Nanobody replacements against a bacterial toxin-antitoxin protein

The surface covered by the binder was a stretch of strands and adjoining loops, where a hydrophobic patch lay among charged side chains and exposed backbone. It belonged to a bacterial protein, the cytotoxic translational repressor of a toxin-antitoxin stability system, and the binder was a 120-residue nanobody. Nothing was measured experimentally; all structures and binding effects were computational predictions.

Target sequence: MVKIQKILEKKEIVIELKKRDLIKQYRKAKQYLLQGNTLQTKFKERHPKGSGIWYFRINKQYRALGVFNDEGDLIIFKIDNHQ

Starting binder sequence: EVQLVESGGGVVQPGRSLRLSCAASGFTFSSYLMHWVRQAPGKGLEWIGWIFSGGITHYNPSLKSLVTISRDDSTNTLYLQMNSLRAEDTAIYYCARDTLFGPGIEFDYWGKGTLVTVSS

Co-folded model of the target and the binder:
């Protein structure tokens, strides 16, 4: 089980979430992840295993991509259209 | 137009060190996760590692002790430092840009590569 200390966003991510009207859904997904609920968010590592690049579901269409820093914080750097 | 140009390859003796460079242009370099990959003669591609902005790195565990990846976002340049080189490190070395798309790692652009030959 991957432990997440904090979830931090690059500056442009907040702008992108507003542009796509995703702020509320993103905040809910973030809360689930910080509570350890990986099933609700489909929190997964990109193939292959050990890649170190992770994603989780915001809704049916969008997901967020992130990487961990040395403190165990997940740094979100991309919002991706899953479709 | 996205361009990635590797340099710094050449012939080196076993046990020596070598630093490779990758000059990037045509995109916002600081926004992308960048990779180094190599291909030894007659073999498939071997992933070396990636680097994200702010210096966050991740390495192939089998190569982690031999390599260091760095980037300079002010000059749009990616670096690969290799130490204690061995004959099996002979390969063409490529820098590659992550698509940032899909459930697996994929590259949308990479360079022509730079040849490193480790020979006594």
């Amino acid at each position: 089980m991957v432990k997440i200390q904090k979830i931090l966003e690059k500056k442009e991510i907040v702008i992108e979430l507003k542009k796509r009207d995703l702020i509320k859904q993103y905040r809910k997904a973030k809360q689930y992840l910080l509570q350890g609920n990986t099933l609700q968010t489909k929190f997964k590592e990109r193939h292959p295993k050990g890649s170190g690049i992770w994603y989780f579901r915001i809704n049916k269409q969008y997901r967020a991509l992130g990487v961990f820093n040395d403190e165990g914080d997940l740094i979100i750097f991309k919002i991706d259209n899953h479709q | 137009e996205v361009q990635l140009v590797e340099s710094g390859g050449g012939v080196v003796q076993p046990g020596r060190s070598l630093r490779l460079s990758c000059a990037a242009s045509g995109f916002t370099f600081s926004s992308y996760l960048m990779h180094w990959v190599r291909q030894a003669p007659g073999k498939g591609l071997e992933w070396i590692g990636w680097i994200f902005s702010g210096g966050i790195t991740h390495y192939n565990p089998s190569l982690k002790s031999l390599v260091t990846i760095s980037r300079d976002d002010s000059t749009n340049t990616l670096y690969l430092q290799m130490n204690s080189l061995r004959a099996e490190d002979t390969a063409i070395y490529y820098c590659a840009r992550d698509t940032l798309f899909g459930p697996g790692i994929e590259f949308d652009y990479w360079g022509k590569g730079t040849l490193v030959t480790v020979s006594s």

Residues were numbered sequentially along each chain, without an antibody scheme. At the start, binder Leu33 in CDR1 and Trp50, Phe52 and Ile56 in CDR2 covered the patch formed by target Ile53, Val67 and Phe77. In CDR3, Asp98 made a salt bridge with target Arg46, while the loop's backbone hydrogen-bonded to target Arg46, His47 and Arg63. Each step was made from, and compared with, the best design so far, called the parent sequence.

Step 1. Following L33I in CDR1, the binder was predicted to bind the target more strongly. Leucine had rested against target Ile53; isoleucine kept that contact and also reached target Phe77, while binder Ile105 gained contact with target Arg46. Branching closer to the backbone probably fitted the hydrophobic patch better. The replacement was carried forward.

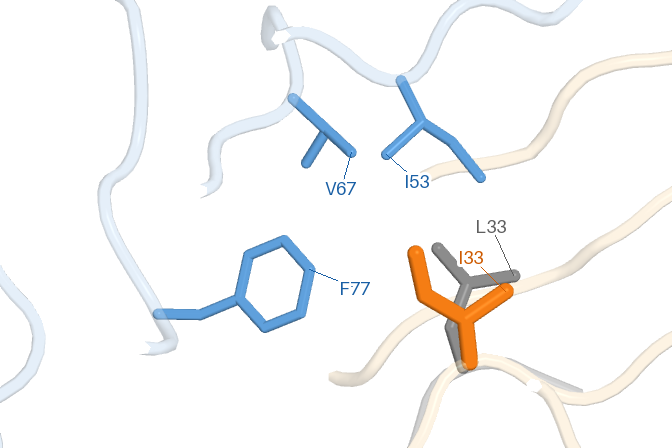
L33I is shown with the old side chain in gray, the new one in orange, and target Ile53, Val67 and Phe77 in blue. The close-ups each come from a single predicted structure, whose polar contacts are dashed; the discussion ignores those that don't recur across predictions.

Step 2. With I33F in place, the binder was expected to bind far worse. It could no longer be placed reliably on the target, so there were no new contacts to inspect. The rigid ring may have been too large for the space isoleucine filled beside target Ile53 and Phe77. Ile33 stayed.

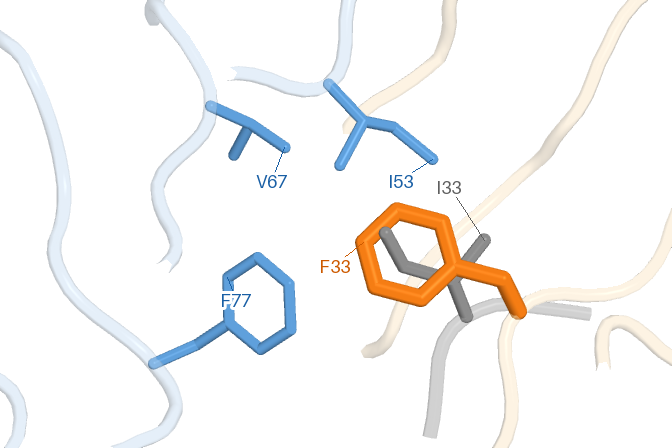
I33F is shown beside target Ile53, Val67 and Phe77.

Step 3. Next came I105Y in CDR3, which greatly worsened predicted binding. Binder Ile105 had nestled against target Arg46, Ser51 and Ile53, with a backbone-to-backbone hydrogen bond to target His47. Tyrosine gave no dependable model of the complex, possibly because its bulk disturbed that close approach. The parent sequence was unchanged.

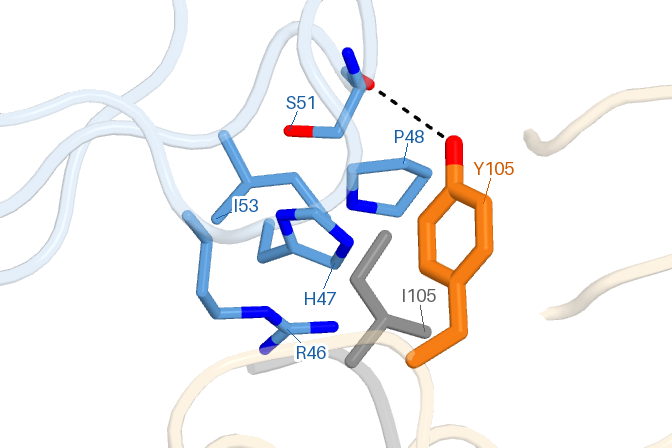
I105Y is shown with target Arg46, His47, Pro48, Ser51 and Ile53.

Step 4. Computed binding after W50N, P103D and I105L was far weaker. Binder Asn50 kept the hydrogen bond to the backbone of target Ser51 but lost tryptophan's packing against Gly52, Ile53 and Val67. Binder Asp103 traded proline's contacts with target His47 for a salt bridge to Arg63, and Leu105 held no steady contact. Binder Trp47 gained packing, but other contacts with target Lys10 and Ile53 disappeared. The losses apparently outweighed the gains, though no single replacement could be blamed. None was kept.

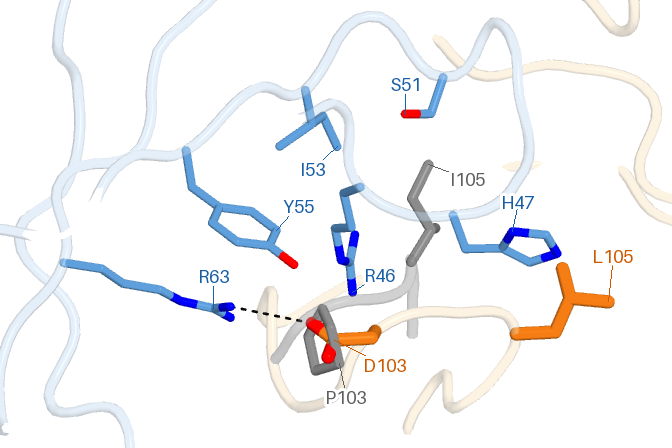
P103D and I105L are shown with target Arg46, His47, Ser51, Ile53, Tyr55 and Arg63.

Step 5. W50K in the binder's CDR2 sharply weakened predicted binding, and no credible bound arrangement emerged. Tryptophan had offered both a hydrogen bond to target Ser51 and a broad face against target Gly52, Ile53 and Val67. A flexible, charged lysine was probably poor cover for this largely nonpolar surface. Trp50 was retained.

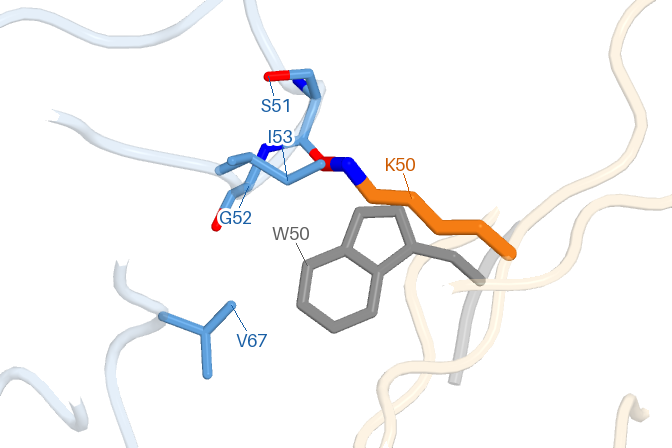
W50K is shown beside target Ser51, Gly52, Ile53 and Val67.

Step 6. The variant carrying H58G, L100G and P103G was modelled as binding far less tightly than the parent sequence. Binder position 58 lost its hydrogen bond to target Gly50 and its packing against Ser51 and Gly52, while position 100 let go of target Phe77 and Lys78. Binder Gly103 still bonded to the backbone of target His47, but the whole binder shifted. Lost side chains and added flexibility may both have contributed. All three were discarded.

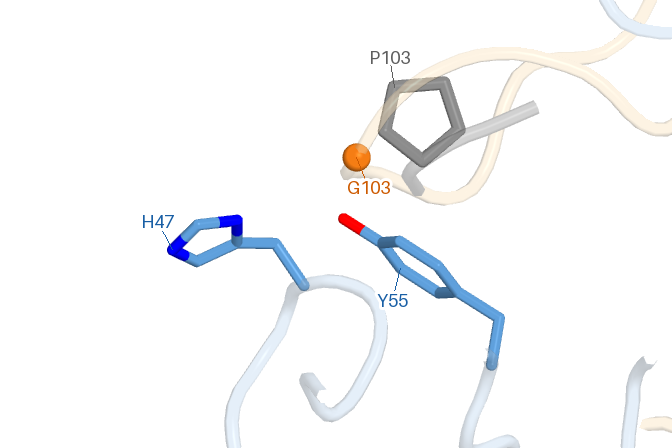
P103G is shown with target His47 and Tyr55.

Step 7. Following F52I, F101W and E106K, the binder was predicted to bind more strongly. Binder position 52 moved its packing from target Lys10 and Phe77 to Val67, and binder Ser53 now bonded to Lys10 through its backbone. Position 101 kept its backbone hydrogen bond to target Arg46 and leaned on target His82 instead of Asp80. Position 106 only grazed Arg46, before and after. The gain could not be assigned to any one replacement, and all three entered the parent sequence.

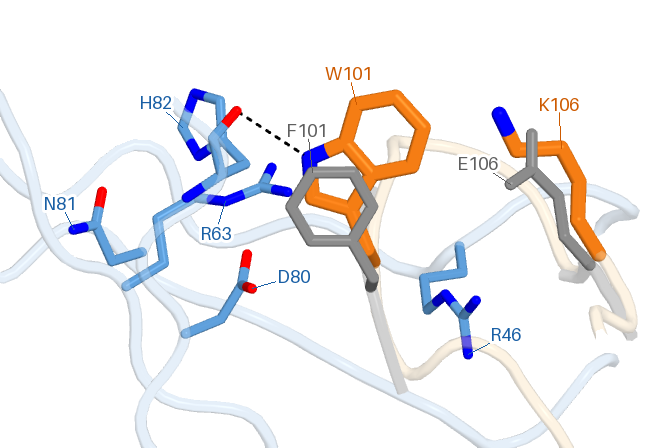
F101W and E106K are shown with target Arg46, Arg63, Asp80, Asn81 and His82.

Step 8. With K106R in place, the binder was expected to bind about the same. Both positively charged side chains made only glancing contact with target Arg46, which suggested that this CDR3 position was peripheral. Lys106 stayed.

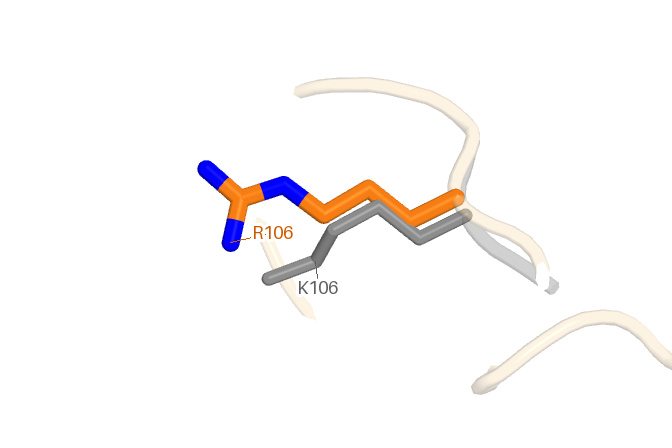
K106R is shown with no target residue near enough to be drawn.

Step 9. Next came D98S in CDR3, which made computed binding far worse. The salt bridge to target Arg46 vanished, and serine found no lasting contact in its place. Packing also rearranged elsewhere, with binder Leu100 leaving target Phe77 and binder Ile56 leaving target Asn69. The charge pair seemed to help seat the wider interface, and Asp98 was retained.

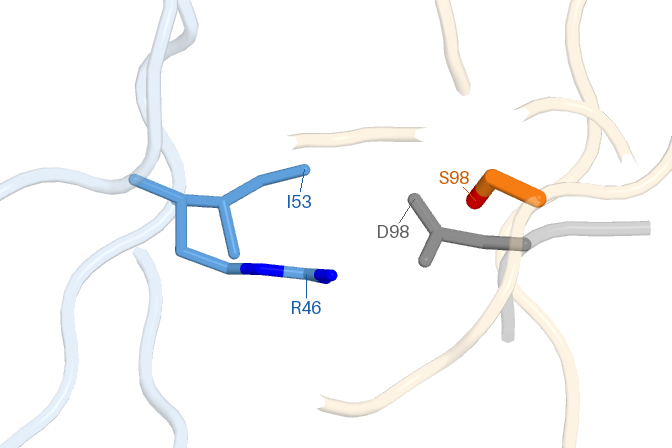
D98S is shown beside target Arg46 and Ile53.

Step 10. Predicted binding after D98R was far weaker, and the complex could not be modelled with confidence. The replacement put a long, positive side chain where aspartate had paired with target Arg46, so repulsion and crowding were both plausible. It was dropped.

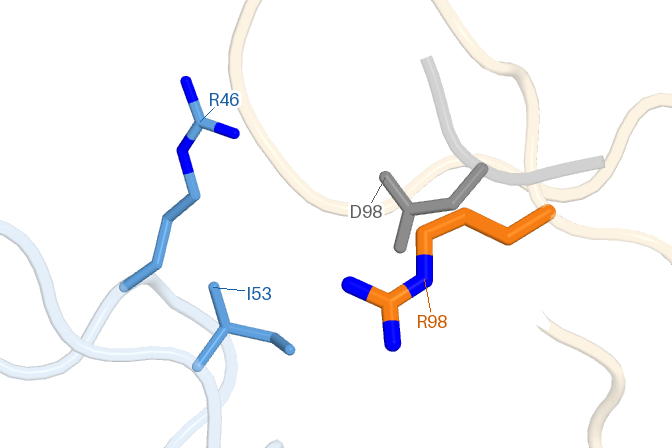
D98R is shown beside target Arg46 and Ile53.

Step 11. D98Q in the binder also greatly weakened predicted binding, leaving no reliable placement on the target. Glutamine could offer hydrogen bonds, but no negative charge to target Arg46. Together with serine and arginine, it suggested that polarity alone was insufficient here. The parent sequence kept Asp98.

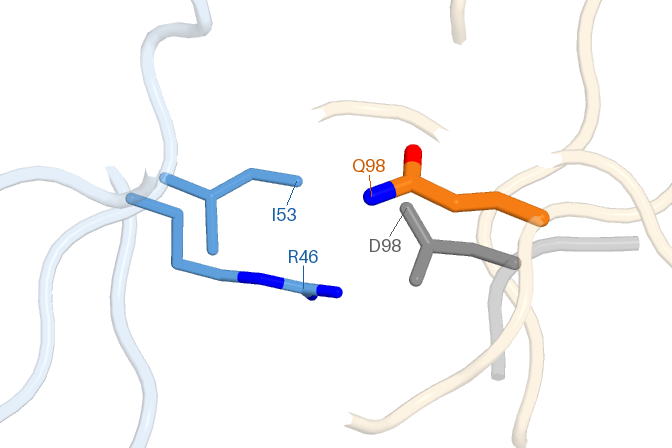
D98Q is shown beside target Arg46 and Ile53.

Step 12. The I105Y variant, now made from the updated parent sequence, was again computed to bind far less tightly. This time the contacts could be read. Tyrosine lay against target Pro48 and Ser51, giving up isoleucine's packing with Arg46 and Ile53 and its backbone bond to His47. Binder Gly104 picked up a bond to His47, but binder Trp101 and Gly102 lost theirs to Arg46. The ring appeared to displace the neighbouring loop, and it was not kept.

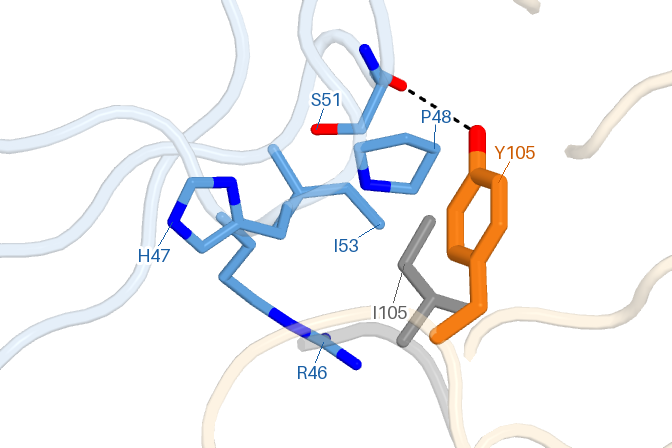
I105Y is shown among target Arg46, His47, Pro48, Ser51 and Ile53.

Step 13. Following W101K in CDR3, the binder was predicted to bind more strongly. Lysine gave up tryptophan's contact with target His82 but kept the backbone bond to Arg46. It lay along target Asp80, formed a salt bridge with it, and hydrogen-bonded to the backbone of Asn81. Nearby, the backbones of binder Leu100 and Gly102 engaged target Arg63, with Gly102 releasing Arg46. A long side chain with a positive tip probably suited this acidic spot better than an aromatic ring. Lys101 was carried forward.

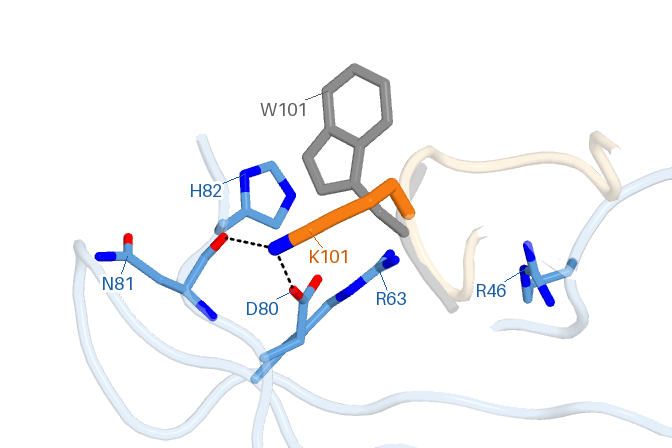
W101K is shown with target Arg46, Arg63, Asp80, Asn81 and His82.

Step 14. With W50F, H58E and G104S in place, the binder was expected to bind far worse. Binder Phe50 preserved the packing against target Gly52, Ile53 and Val67 but, lacking tryptophan's ring nitrogen, lost the bond to Ser51. Binder Glu58 lost histidine's bond to target Gly50 and only brushed Ser51 and Gly52. Binder Ser104 kept the backbone bond to target Arg46. A looser hold on the target's Gly50 to Gly52 loop was a likely cause, although the replacements were not tested separately. None was adopted.

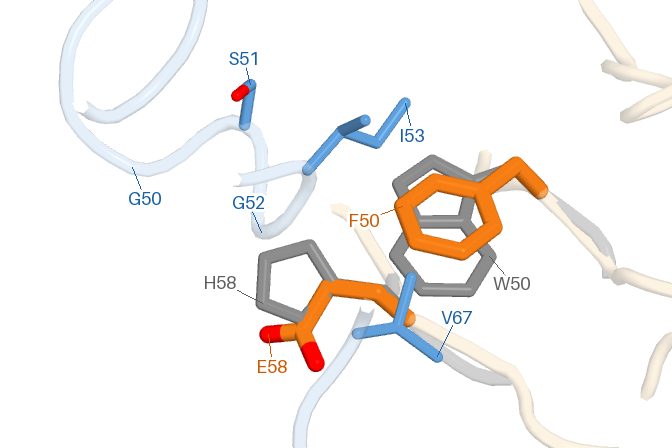
W50F and H58E are shown with target Gly50, Ser51, Gly52, Ile53 and Val67.

Step 15. Next came H58R, D98I and I105L, which together greatly worsened predicted binding and gave no trustworthy complex. The original residues had held the target's Gly50 to Gly52 loop, Arg46, His47 and Ile53. Losing Asp98 might have been enough, given the earlier steps, but the separate effects were unknown. The parent sequence stood.

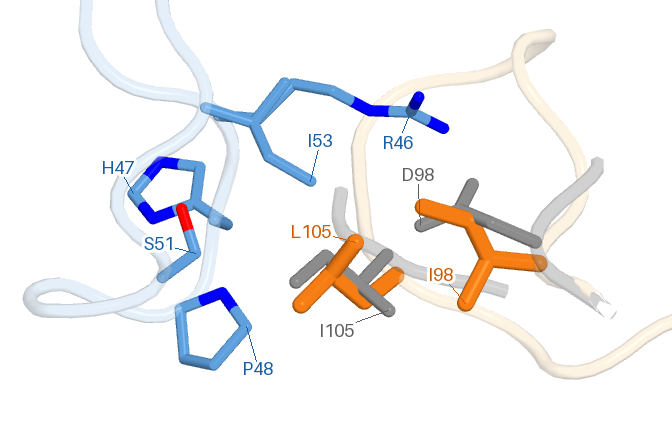
I105L and D98I are shown with target Arg46, His47, Pro48, Ser51 and Ile53.

Step 16. Modelled binding after I105Q was weaker. Glutamine preserved the backbone bond to target His47 but lost the packing against target Arg46, Ser51 and Ile53. The penalty was smaller than with tyrosine, perhaps because the backbone pairing survived. Ile105 stayed.

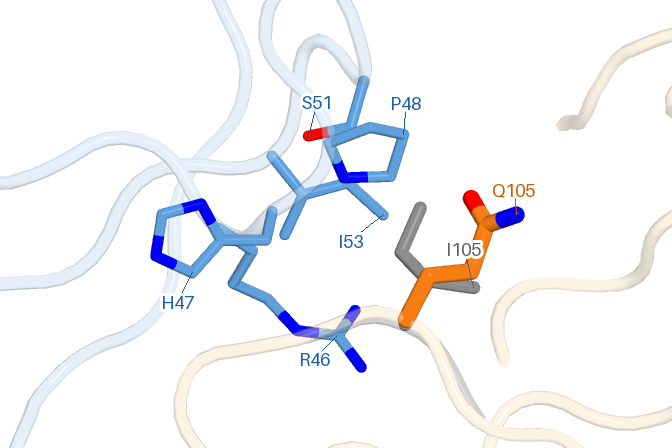
I105Q is shown with target Arg46, His47, Pro48, Ser51 and Ile53.

Step 17. G102Y in the binder's CDR3 left predicted binding about as it was. Glycine had made only a backbone bond to target Arg63, whereas tyrosine touched target Tyr55, Arg63, Leu65, Asp80 and His82, hydrogen-bonding to the last two. However, binder Leu100 lost its bond to Arg63, and binder Lys101 lost its packing with Asp80 and its bond to Asn81. Gains and losses may have cancelled, and Gly102 was retained.

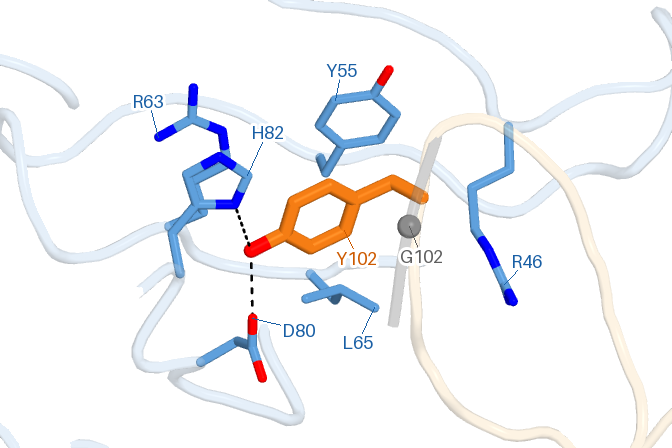
G102Y is shown with target Arg46, Tyr55, Arg63, Leu65, Asp80 and His82.

The best design was the one from step 13, which differed from the start by L33I, F52I, F101K and E106K. It was predicted to bind far better than the starting binder, and its interface was modelled with confidence.

Final binder sequence: EVQLVESGGGVVQPGRSLRLSCAASGFTFSSYIMHWVRQAPGKGLEWIGWIISGGITHYNPSLKSLVTISRDDSTNTLYLQMNSLRAEDTAIYYCARDTLKGPGIKFDYWGKGTLVTVSS

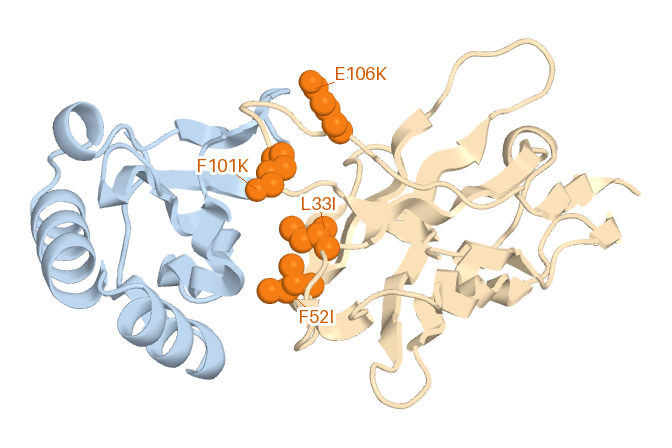
The final complex is shown with the target in pale blue, the binder in pale orange, and the side chains that differ from the start as orange spheres.

Against this target, the predictions favored closely fitted hydrophobic cover for Ile53, Val67 and Phe77, supplied by binder Ile33, Trp50, Ile52, Ile56, Leu100 and Ile105. Isoleucine was the best side chain tried at both 33 and 105. Binder Trp50 and His58 offered rings that could both pack against the target's Gly50 to Gly52 loop and hydrogen-bond to its backbone, although His58, like Leu100, was changed only in combination.

The predictions also favored matched charges, with aspartate at binder position 98 facing target Arg46 and lysine at 101 facing target Asp80, in a CDR3 whose backbone stayed bonded to target Arg46, His47 and Arg63. Binder position 106 accepted lysine or arginine, and 102 accepted tyrosine without benefit. The changes to avoid were removing the negative charge at 98, placing aromatic rings at 33 or 105, putting lysine at 50 or glutamine at 105, and stripping several interface side chains down to glycine.